# Nanobody variants against a bacterial YokE-like PH domain-containing protein

Target sequence: MILDNVNPNDLFPTEKKGPSVLGIIEYQVQGENEFEGAFIATNERLIMNVDMNGQFYYRSISYNEIEKIDYDGQTIMFKFNIGNVPMHDIKSANVEMFVEYVKQHMIV

Starting nanobody binder (both chains numbered sequentially): EVQLVESGGGLVQPGRSLTLSCAASGFDFAGSWMGWYRQAPGKQRELVAAIYRVDTIYADSVKGRFTISRDNAKNSIYLQMNSLRPEDTALYYCAKSDSLDPWAVIRPRGLYWGQGTQVTVSS

This is the structural model for those sequences.
């Protein structure tokens, strides 16, 4: 499975894929604190894909559930209403473009 | 006391649909992650879908076929299962988590469980 992309047929008819980031996502799961994952921003939502030891999950996140997003040049911190999700070891080239895109859609 | 009561399981032919329901009581329903899990014979229990407010998590294997939903007025969650396949055959459980960490619902431990409802997809 390709984490940092989405099949166009899985998008809503009015939805267009924007920038994405791929890296290591931190959080607590029994026996595991980090997973390879991606965030894909669209004009309508933030899609999160994760590989949890060969079990693939996806999450659809409304922009209004994002309280804040920060990037220090190495780590993206997503501050969701339900908790914080750091992403590090980011492999994507356009991280600042991704962060600005997300911030722009959070305003509305 | 936390109580979770599943219903809606049954025997269906491949390609058909079912809707599972879970009635919940004894906790702050609107403030909890809730989910549907399944256990096929010989396999470990796995998360199918989870919901908190409008935020959802799905196993990739049910993407585009299953939809979780929540009705806070009825203290209930639902799982609409379309395009059912024989590999969807399992005992389906409703569960809630005390944690707001969305990934805590992936593990089948530390959750409150219902009794399960059987879904069998066979010709």
């Amino acid at each position: 499975m390709i984490l940092d992309n989405v099949n166009p047929n899985d998008l809503f008819p009015t939805e267009k894929k924007g920038p994405s980031v791929l890296g290591i996502i931190e959080y607590q799961v029994q026996g595991e604190n980090e997973f390879e994952g991606a965030f894909i921003a669209t004009n309508e939502r933030l899609i999160m894909n994760v590989d949890m030891n060969g079990q693939f999950y996806y999450r659809s996140i409304s922009y209004n559930e994002i309280e804040k997003i920060d990037y220090d040049g190495q780590t993206i911190m997503f501050k969701f209403n339900i908790g914080n999700v750091p992403m590090h070891d980011i492999k994507s080239a356009n991280v600042e473009m991704f962060v600005e895109y997300v911030k722009q859609h959070m305003i509305v | 006391e936390v109580q979770l009561v599943e219903s809606g399981g049954g025997l269906v032919q491949p390609g058909r649909s079912l809707t599972l329901s879970c009635a919940a009581s004894g906790f702050d329903f609107a403030g909890s992650w809730m989910g549907w899990y399944r256990q096929a014979p010989g396999k470990q229990r796995e998360l199918v879908a989870a919901i908190y407010r409008v935020d959802t998590i799905y196993a990739d294997s049910v993407k585009g076929r299953f939809t979780i939903s929540r009705d806070n007025a009825k203290n209930s969650i639902y799982l609409q299962m379309n395009s059912l396949r024989p590999e969807d055959t399992a005992l389906y459980y409703c569960a809630k988590s005390d944690s707001l960490d969305p990934w805590a619902v992936i593990r089948p431990r530390g959750l409150y469980w219902g009794q399960g409802t059987q879904v069998t997809v066979s010709s």

All structures and binding effects here are predictions from evaluating computer-modelled interfaces, not measurements.

## Round 1

Problem: Binder Asp101 sits in CDR3. What happens when p.Asp101Asn removes its charge?

Solution: Predicted binding is reduced. Asp101 only grazes target Tyr27 and Gln28, and the variant cannot be placed reliably. Such faint contacts do not explain the loss, and the starting design remains the running best.

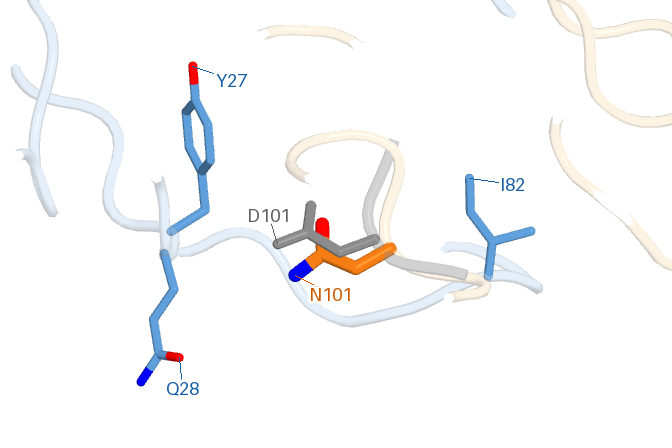
The p.Asp101Asn swap is overlaid on the earlier pose, with the old side chain gray, the new one orange, and target Tyr27, Gln28 and Ile82 blue. These views use one predicted model apiece and draw its polar contacts as dashes; the discussion ignores those that don't recur across predictions.

## Round 2

Problem: How does the binder fare with p.Trp33Ile in CDR1 and p.Arg109Lys in CDR3?

Solution: The pair reduces predicted binding. Trp33 rests against target Ile82, while Arg109 brushes target Gln30. The variant's pose is uncertain. Isoleucine may cover Ile82 less well than a broad ring does, but either swap could be responsible.

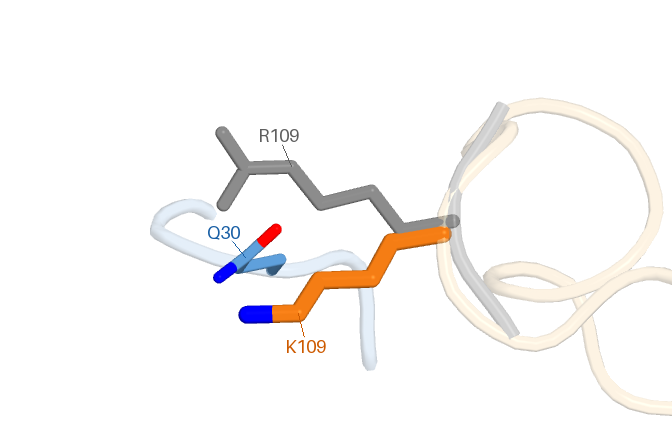
The p.Arg109Lys swap is overlaid on the earlier pose near target Gln30.

## Round 3

Problem: What follows when p.Asp55Tyr replaces a CDR2 acid with an aromatic residue?

Solution: Predicted binding is sharply reduced. Asp55 forms a salt bridge with target Arg59, although it also lies against the like-charged target Glu65. No dependable pose emerges with tyrosine. Any relief of repulsion seems outweighed by the added bulk or the lost charge pairing.

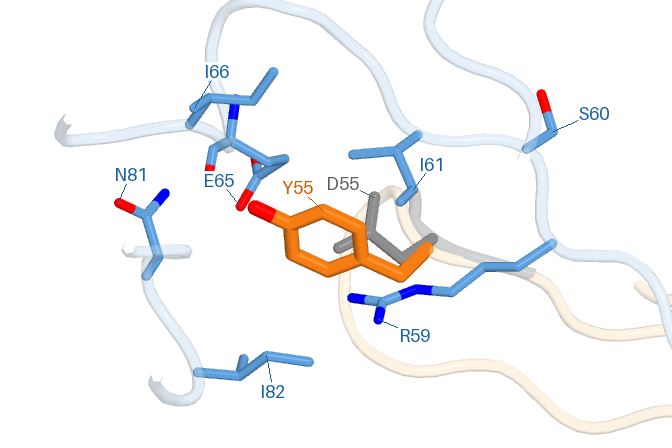
The p.Asp55Tyr swap is overlaid on the earlier pose among target Arg59, Ile61 and Glu65.

## Round 4

Problem: What do p.Tyr52Asp and p.Asp55Thr do together in CDR2?

Solution: They reduce predicted binding. The swaps remove a ring that touches target Ile82 and the charge that pairs with target Arg59, leaving the new contacts uncertain. Aspartate is a poor partner for isoleucine, but the effects cannot be separated.

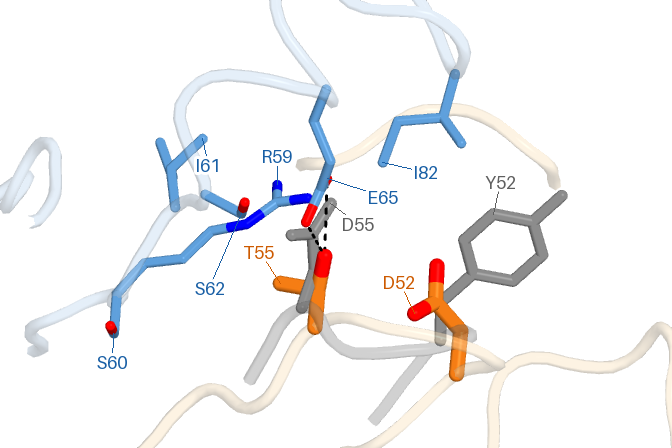
The p.Tyr52Asp and p.Asp55Thr swaps appear with target Arg59, Glu65 and Ile82.

## Round 5

Problem: What is the effect of adding a positive charge to CDR2 with p.Ile57Arg?

Solution: Predicted binding is greatly reduced. Binder Ile57 nestles against target Tyr57 and Arg59. The variant has no trustworthy placement, plausibly because it trades a compact nonpolar contact for a positive charge beside another arginine.

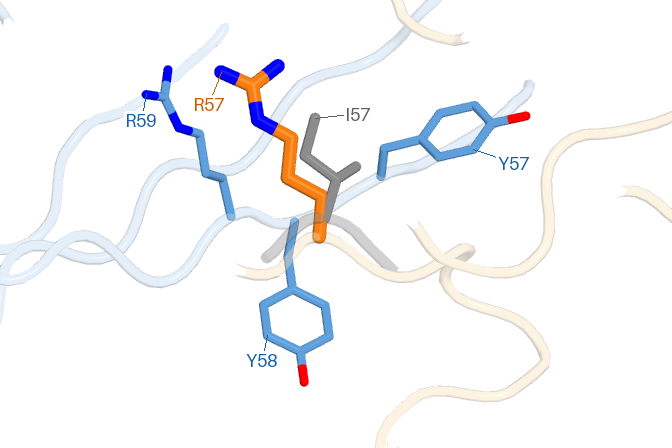
The p.Ile57Arg swap is overlaid on the earlier pose beside target Tyr57, Tyr58 and Arg59.

## Round 6

Problem: How does CDR2 respond to p.Tyr52Ser alone?

Solution: This swap reduces predicted binding. Tyr52 leans on target Ile82, whereas the serine's position is unresolved. A short polar side chain probably cannot supply that hydrophobic contact, a reading that also fits round 4.

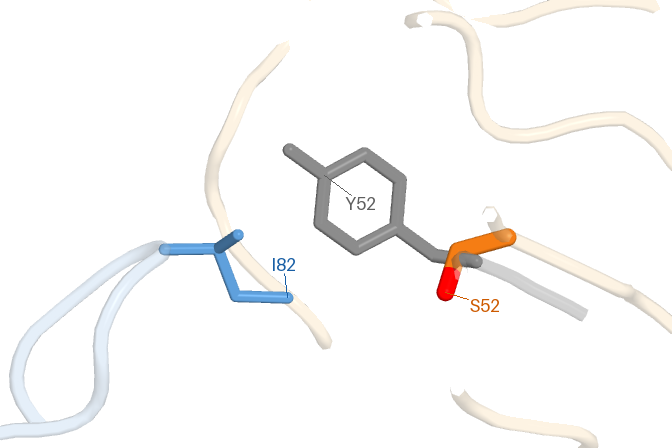
The p.Tyr52Ser swap appears beside target Ile82.

## Round 7

Problem: What comes of changing neighbouring CDR3 residues with p.Pro102Asp and p.Trp103Leu?

Solution: Predicted binding is strongly reduced. Pro102 meets target Arg59 and Ile82, and Trp103 spreads across target Tyr27, Met48, Val50, Met52 and Tyr57. The variant finds no convincing fit. Leucine may underfill this hydrophobic patch, and losing proline may loosen the loop, but neither swap is isolated.

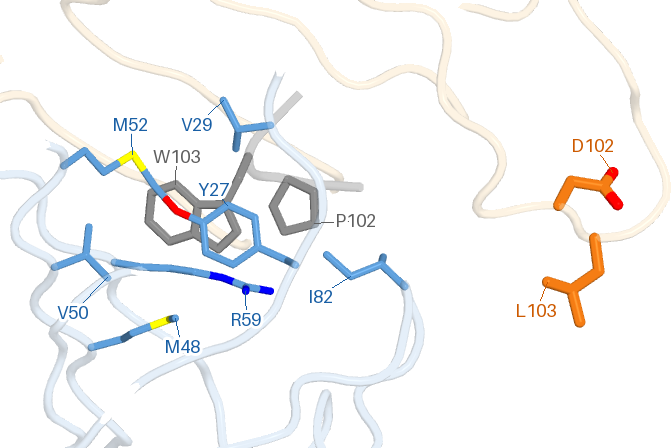
The p.Pro102Asp and p.Trp103Leu swaps are overlaid on the earlier pose near target Tyr27, Met48, Val50, Met52, Arg59 and Ile82.

## Round 8

Problem: How do p.Ser99Thr and p.Pro108Gly, both in CDR3, affect the design?

Solution: Predicted binding is improved, and both swaps enter the running best. Neither position touches the target steadily, before or after. Elsewhere, binder Leu100 now meets target Ile82, binder Asp101 hydrogen-bonds to target Tyr27, and binder Asp55 hydrogen-bonds to the backbone of target Ser62. Asp55 loses its salt bridge to target Arg59, and packing between the two chains' Tyr58 residues lapses. A change in loop shape may explain the gain, though neither swap can be credited alone.

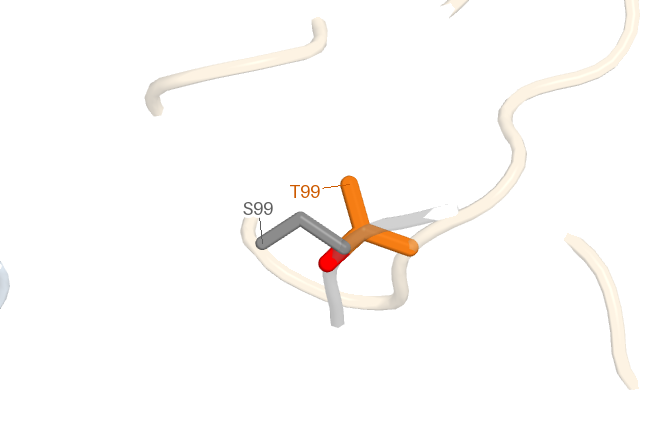
The p.Ser99Thr swap is shown with no target residue close enough to draw.

## Round 9

Problem: What happens with larger side chains from p.Val54His in CDR2 and p.Asp101Trp in CDR3?

Solution: Together they greatly reduce predicted binding. Val54 only skims target Ser60 and Ser62, while Asp101 lies against target Tyr27 and hydrogen-bonds to it. The new arrangement is uncertain, and either ring might crowd the interface.

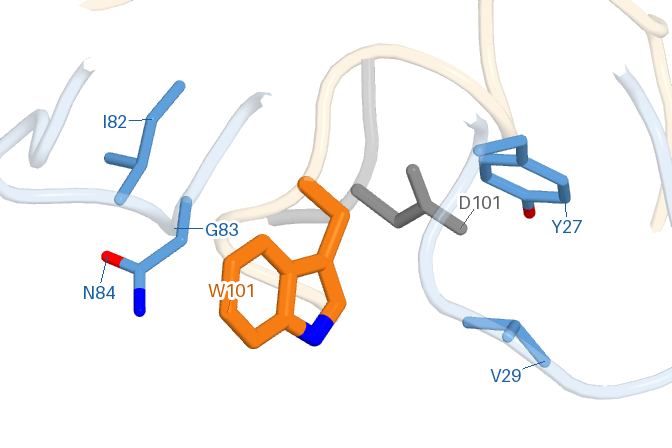
The p.Asp101Trp swap is overlaid on the earlier pose near target Tyr27, Val29 and Ile82.

## Round 10

Problem: What does p.Trp103Met, which keeps this CDR3 position hydrophobic, do to the design?

Solution: Predicted binding is sharply reduced. In the running best, Trp103 covers target Ile25, Tyr27, Met48, Val50 and Met52. Methionine yields no reliable pose. Taken with round 7, this suggests that the patch needs a broad, rigid surface as well as nonpolar character.

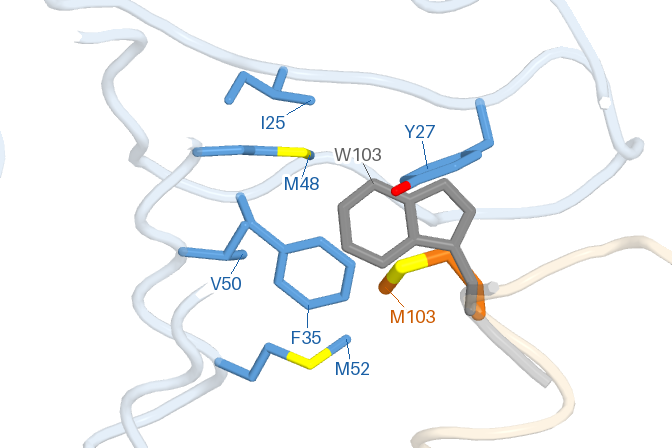
The p.Trp103Met swap appears among target Ile25, Tyr27, Phe35, Met48, Val50 and Met52.

## Round 11

Problem: What results from combining p.Asp101Asn with p.Arg109Val in CDR3?

Solution: The combination strongly reduces predicted binding. Beforehand, Asp101 hydrogen-bonds to target Tyr27 and Arg109 has no persistent partner on the target. The variant cannot be positioned with confidence, so the contacts do not reveal which swap matters.

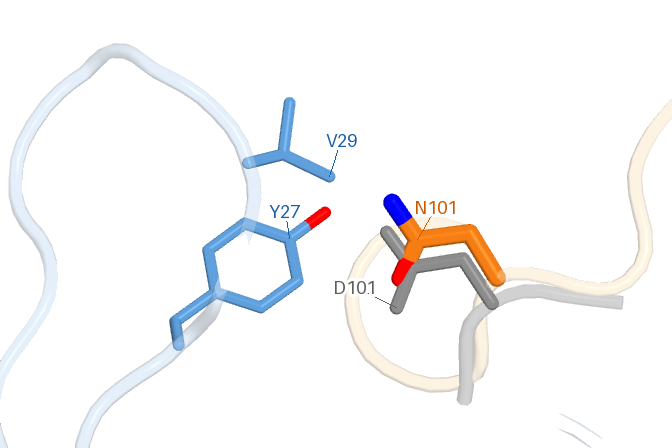
The p.Asp101Asn swap is overlaid on the earlier pose beside target Tyr27 and Val29.

## Round 12

Problem: How does p.Asp101Asn fare alongside the adjacent p.Pro102Phe?

Solution: Predicted binding is essentially unchanged, and the running best stays as it is. Asn101 gives up the hydrogen bond to target Tyr27 and just brushes target Val29. Phe102 keeps proline's contact with target Arg59 but exchanges target Ile82 for Met48 and Val85. Gains and losses may cancel.

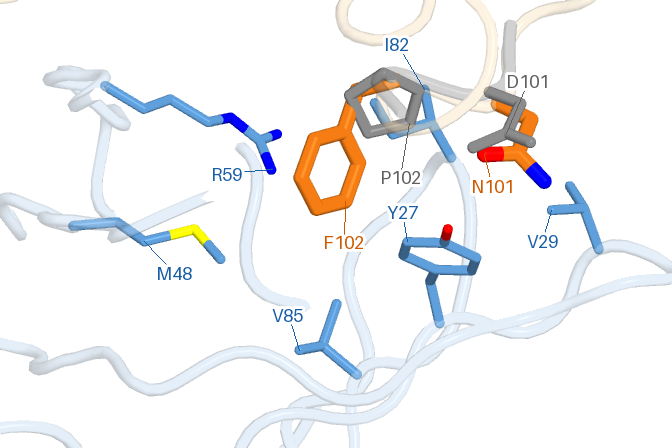
The p.Asp101Asn and p.Pro102Phe swaps appear with target Tyr27, Val29, Met48, Arg59, Ile82 and Val85.

## Round 13

Problem: What does p.Asp101Asn do alone in a binder carrying Thr99 and Gly108?

Solution: It improves predicted binding and joins the running best. Asn101 only lightly touches target Tyr27 and Val29, without aspartate's hydrogen bond. However, binder Asp55 regains its salt bridge to target Arg59, the two Tyr58 residues pack together again, and binder Arg107 reaches target Phe35. Binder Ile57 loses contact with target Tyr57.

The same swap reduces predicted binding in round 1, so its benefit appears indirect and dependent on the surrounding loop. This result also points to p.Arg109Val as the liability in round 11, and suggests that p.Pro102Phe offsets a gain in round 12.

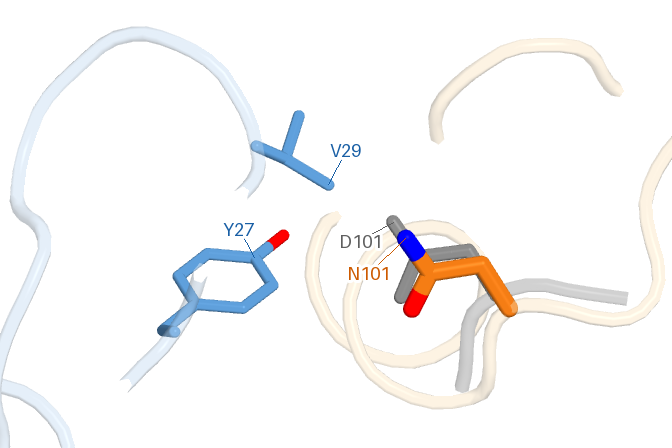
The p.Asp101Asn swap appears beside target Tyr27 and Val29.

## Round 14

Problem: What follows from p.Asp55Ile in CDR2 together with p.Ala104Ile in CDR3?

Solution: Predicted binding is greatly reduced. Asp55 pairs with target Arg59, touches target Ile61 and Glu65, and hydrogen-bonds to the backbone of target Ser62. Ala104 scarcely reaches target Tyr27. The new pose is unresolved, but isoleucine's side chain cannot make aspartate's polar bonds. That explanation fits rounds 3 and 4, although extra bulk at binder position 104 may contribute.

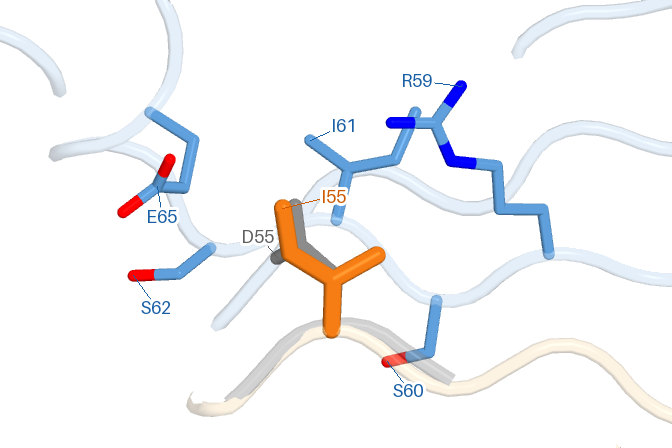
The p.Asp55Ile swap is overlaid on the earlier pose near target Arg59, Ile61, Ser62 and Glu65.

## Round 15

Problem: How does the CDR3 swap p.Arg109Leu affect the binder?

Solution: It sharply reduces predicted binding. In this running best, Arg109 hydrogen-bonds to the backbone of target Gln30. Leucine's side chain cannot do so, and the variant lacks a credible pose. Valine also appears costly in round 11, where that bond is not established, so arginine may additionally support the loop's shape.

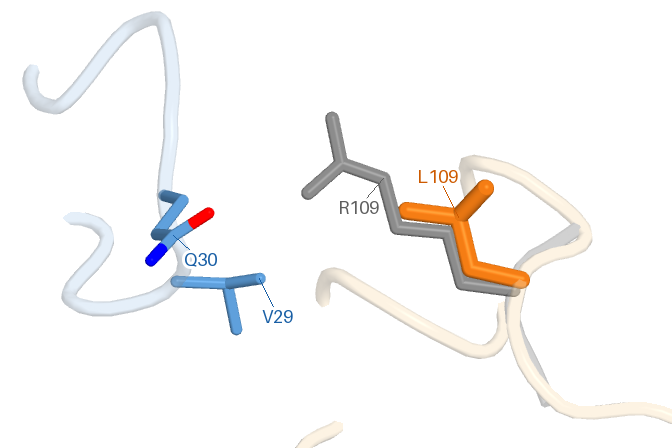
The p.Arg109Leu swap is overlaid on the earlier pose beside target Val29 and Gln30.

## Round 16

Problem: What happens when p.Tyr58Leu puts a branched side chain in place of a CDR2 ring?

Solution: Predicted binding is strongly reduced. Binder Leu58 keeps the backbone hydrogen bond to target Tyr58 but loses the packing against it, and binder Trp103 loses contact with target Val85. The ring may help seat the binder. Still, round 8 brings a gain without that Tyr58 packing, so its loss does not fully explain this result.

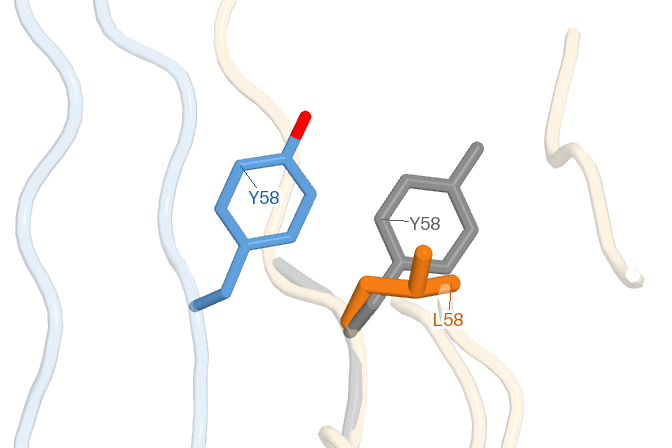
The binder's p.Tyr58Leu swap appears with target Tyr58.

## Round 17

Problem: What happens when p.Tyr52Leu makes the same exchange elsewhere in CDR2?

Solution: Predicted binding is improved, and the swap is carried forward. Leu52 preserves the contact with target Ile82. Binder Ile57 regains target Tyr57, while binder Arg107 shifts from target Phe35 to Met52. Given the results with serine and aspartate, position 52 seems to need hydrophobic bulk, which leucine supplies without a ring.

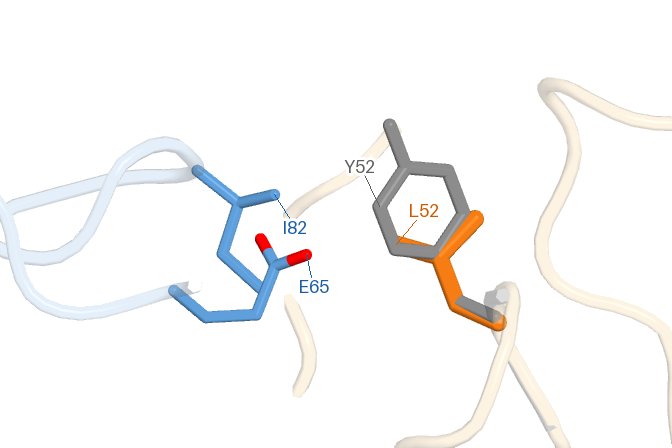
The p.Tyr52Leu swap appears with target Glu65 and Ile82.

## The resulting design

The overall best carries p.Tyr52Leu, p.Ser99Thr, p.Asp101Asn and p.Pro108Gly. Its predicted binding is greatly improved over the start, and its interface is modelled with moderate confidence.

Final sequence: EVQLVESGGGLVQPGRSLTLSCAASGFDFAGSWMGWYRQAPGKQRELVAAILRVDTIYADSVKGRFTISRDNAKNSIYLQMNSLRPEDTALYYCAKSDTLNPWAVIRGRGLYWGQGTQVTVSS

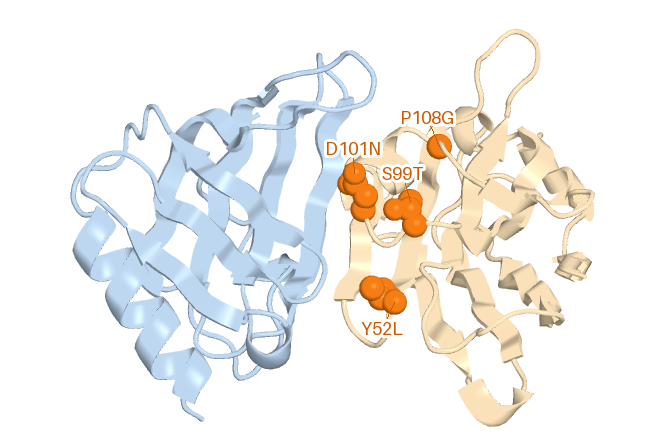
The whole final complex shows the target in pale blue and the binder in pale orange, with side chains that differ from the start as orange spheres.

## What this target wants from a binder

The predictions favor a broad aromatic side chain at binder position 103, where tryptophan covers a patch that includes target Tyr27, Phe35, Met48, Val50 and Val85 in the final model. Binder Trp33, Leu52, Leu100 and Pro102 gather around target Ile82, with leucine the best residue tried at 52. Binder Leu47, Ile57, Ala59 and Ile106 give target Tyr57 similarly nonpolar company.

Backbone hydrogen bonds from binder Thr56, Tyr58 and Asp60 run along the target strand at Ser60, Tyr58 and Phe56. Here the predictions favor keeping the binder's aromatic Tyr58 and its small, acidic Asp55, which bonds to the backbone of target Ser62 and, in some models, pairs with target Arg59. Binder Arg53, Lys63 and Arg107 form modelled salt bridges with target Glu65, Asp10 and Glu32 respectively, though no swap tests them.

Within CDR3, the predictions favor Arg109, Thr99 together with Gly108, and Asn101 once that pair is present. They argue against a smaller side chain at binder position 103, a short polar one at 52, a positive charge at 57, leucine at 58, and replacing Asp55 or Arg109 with hydrophobic residues.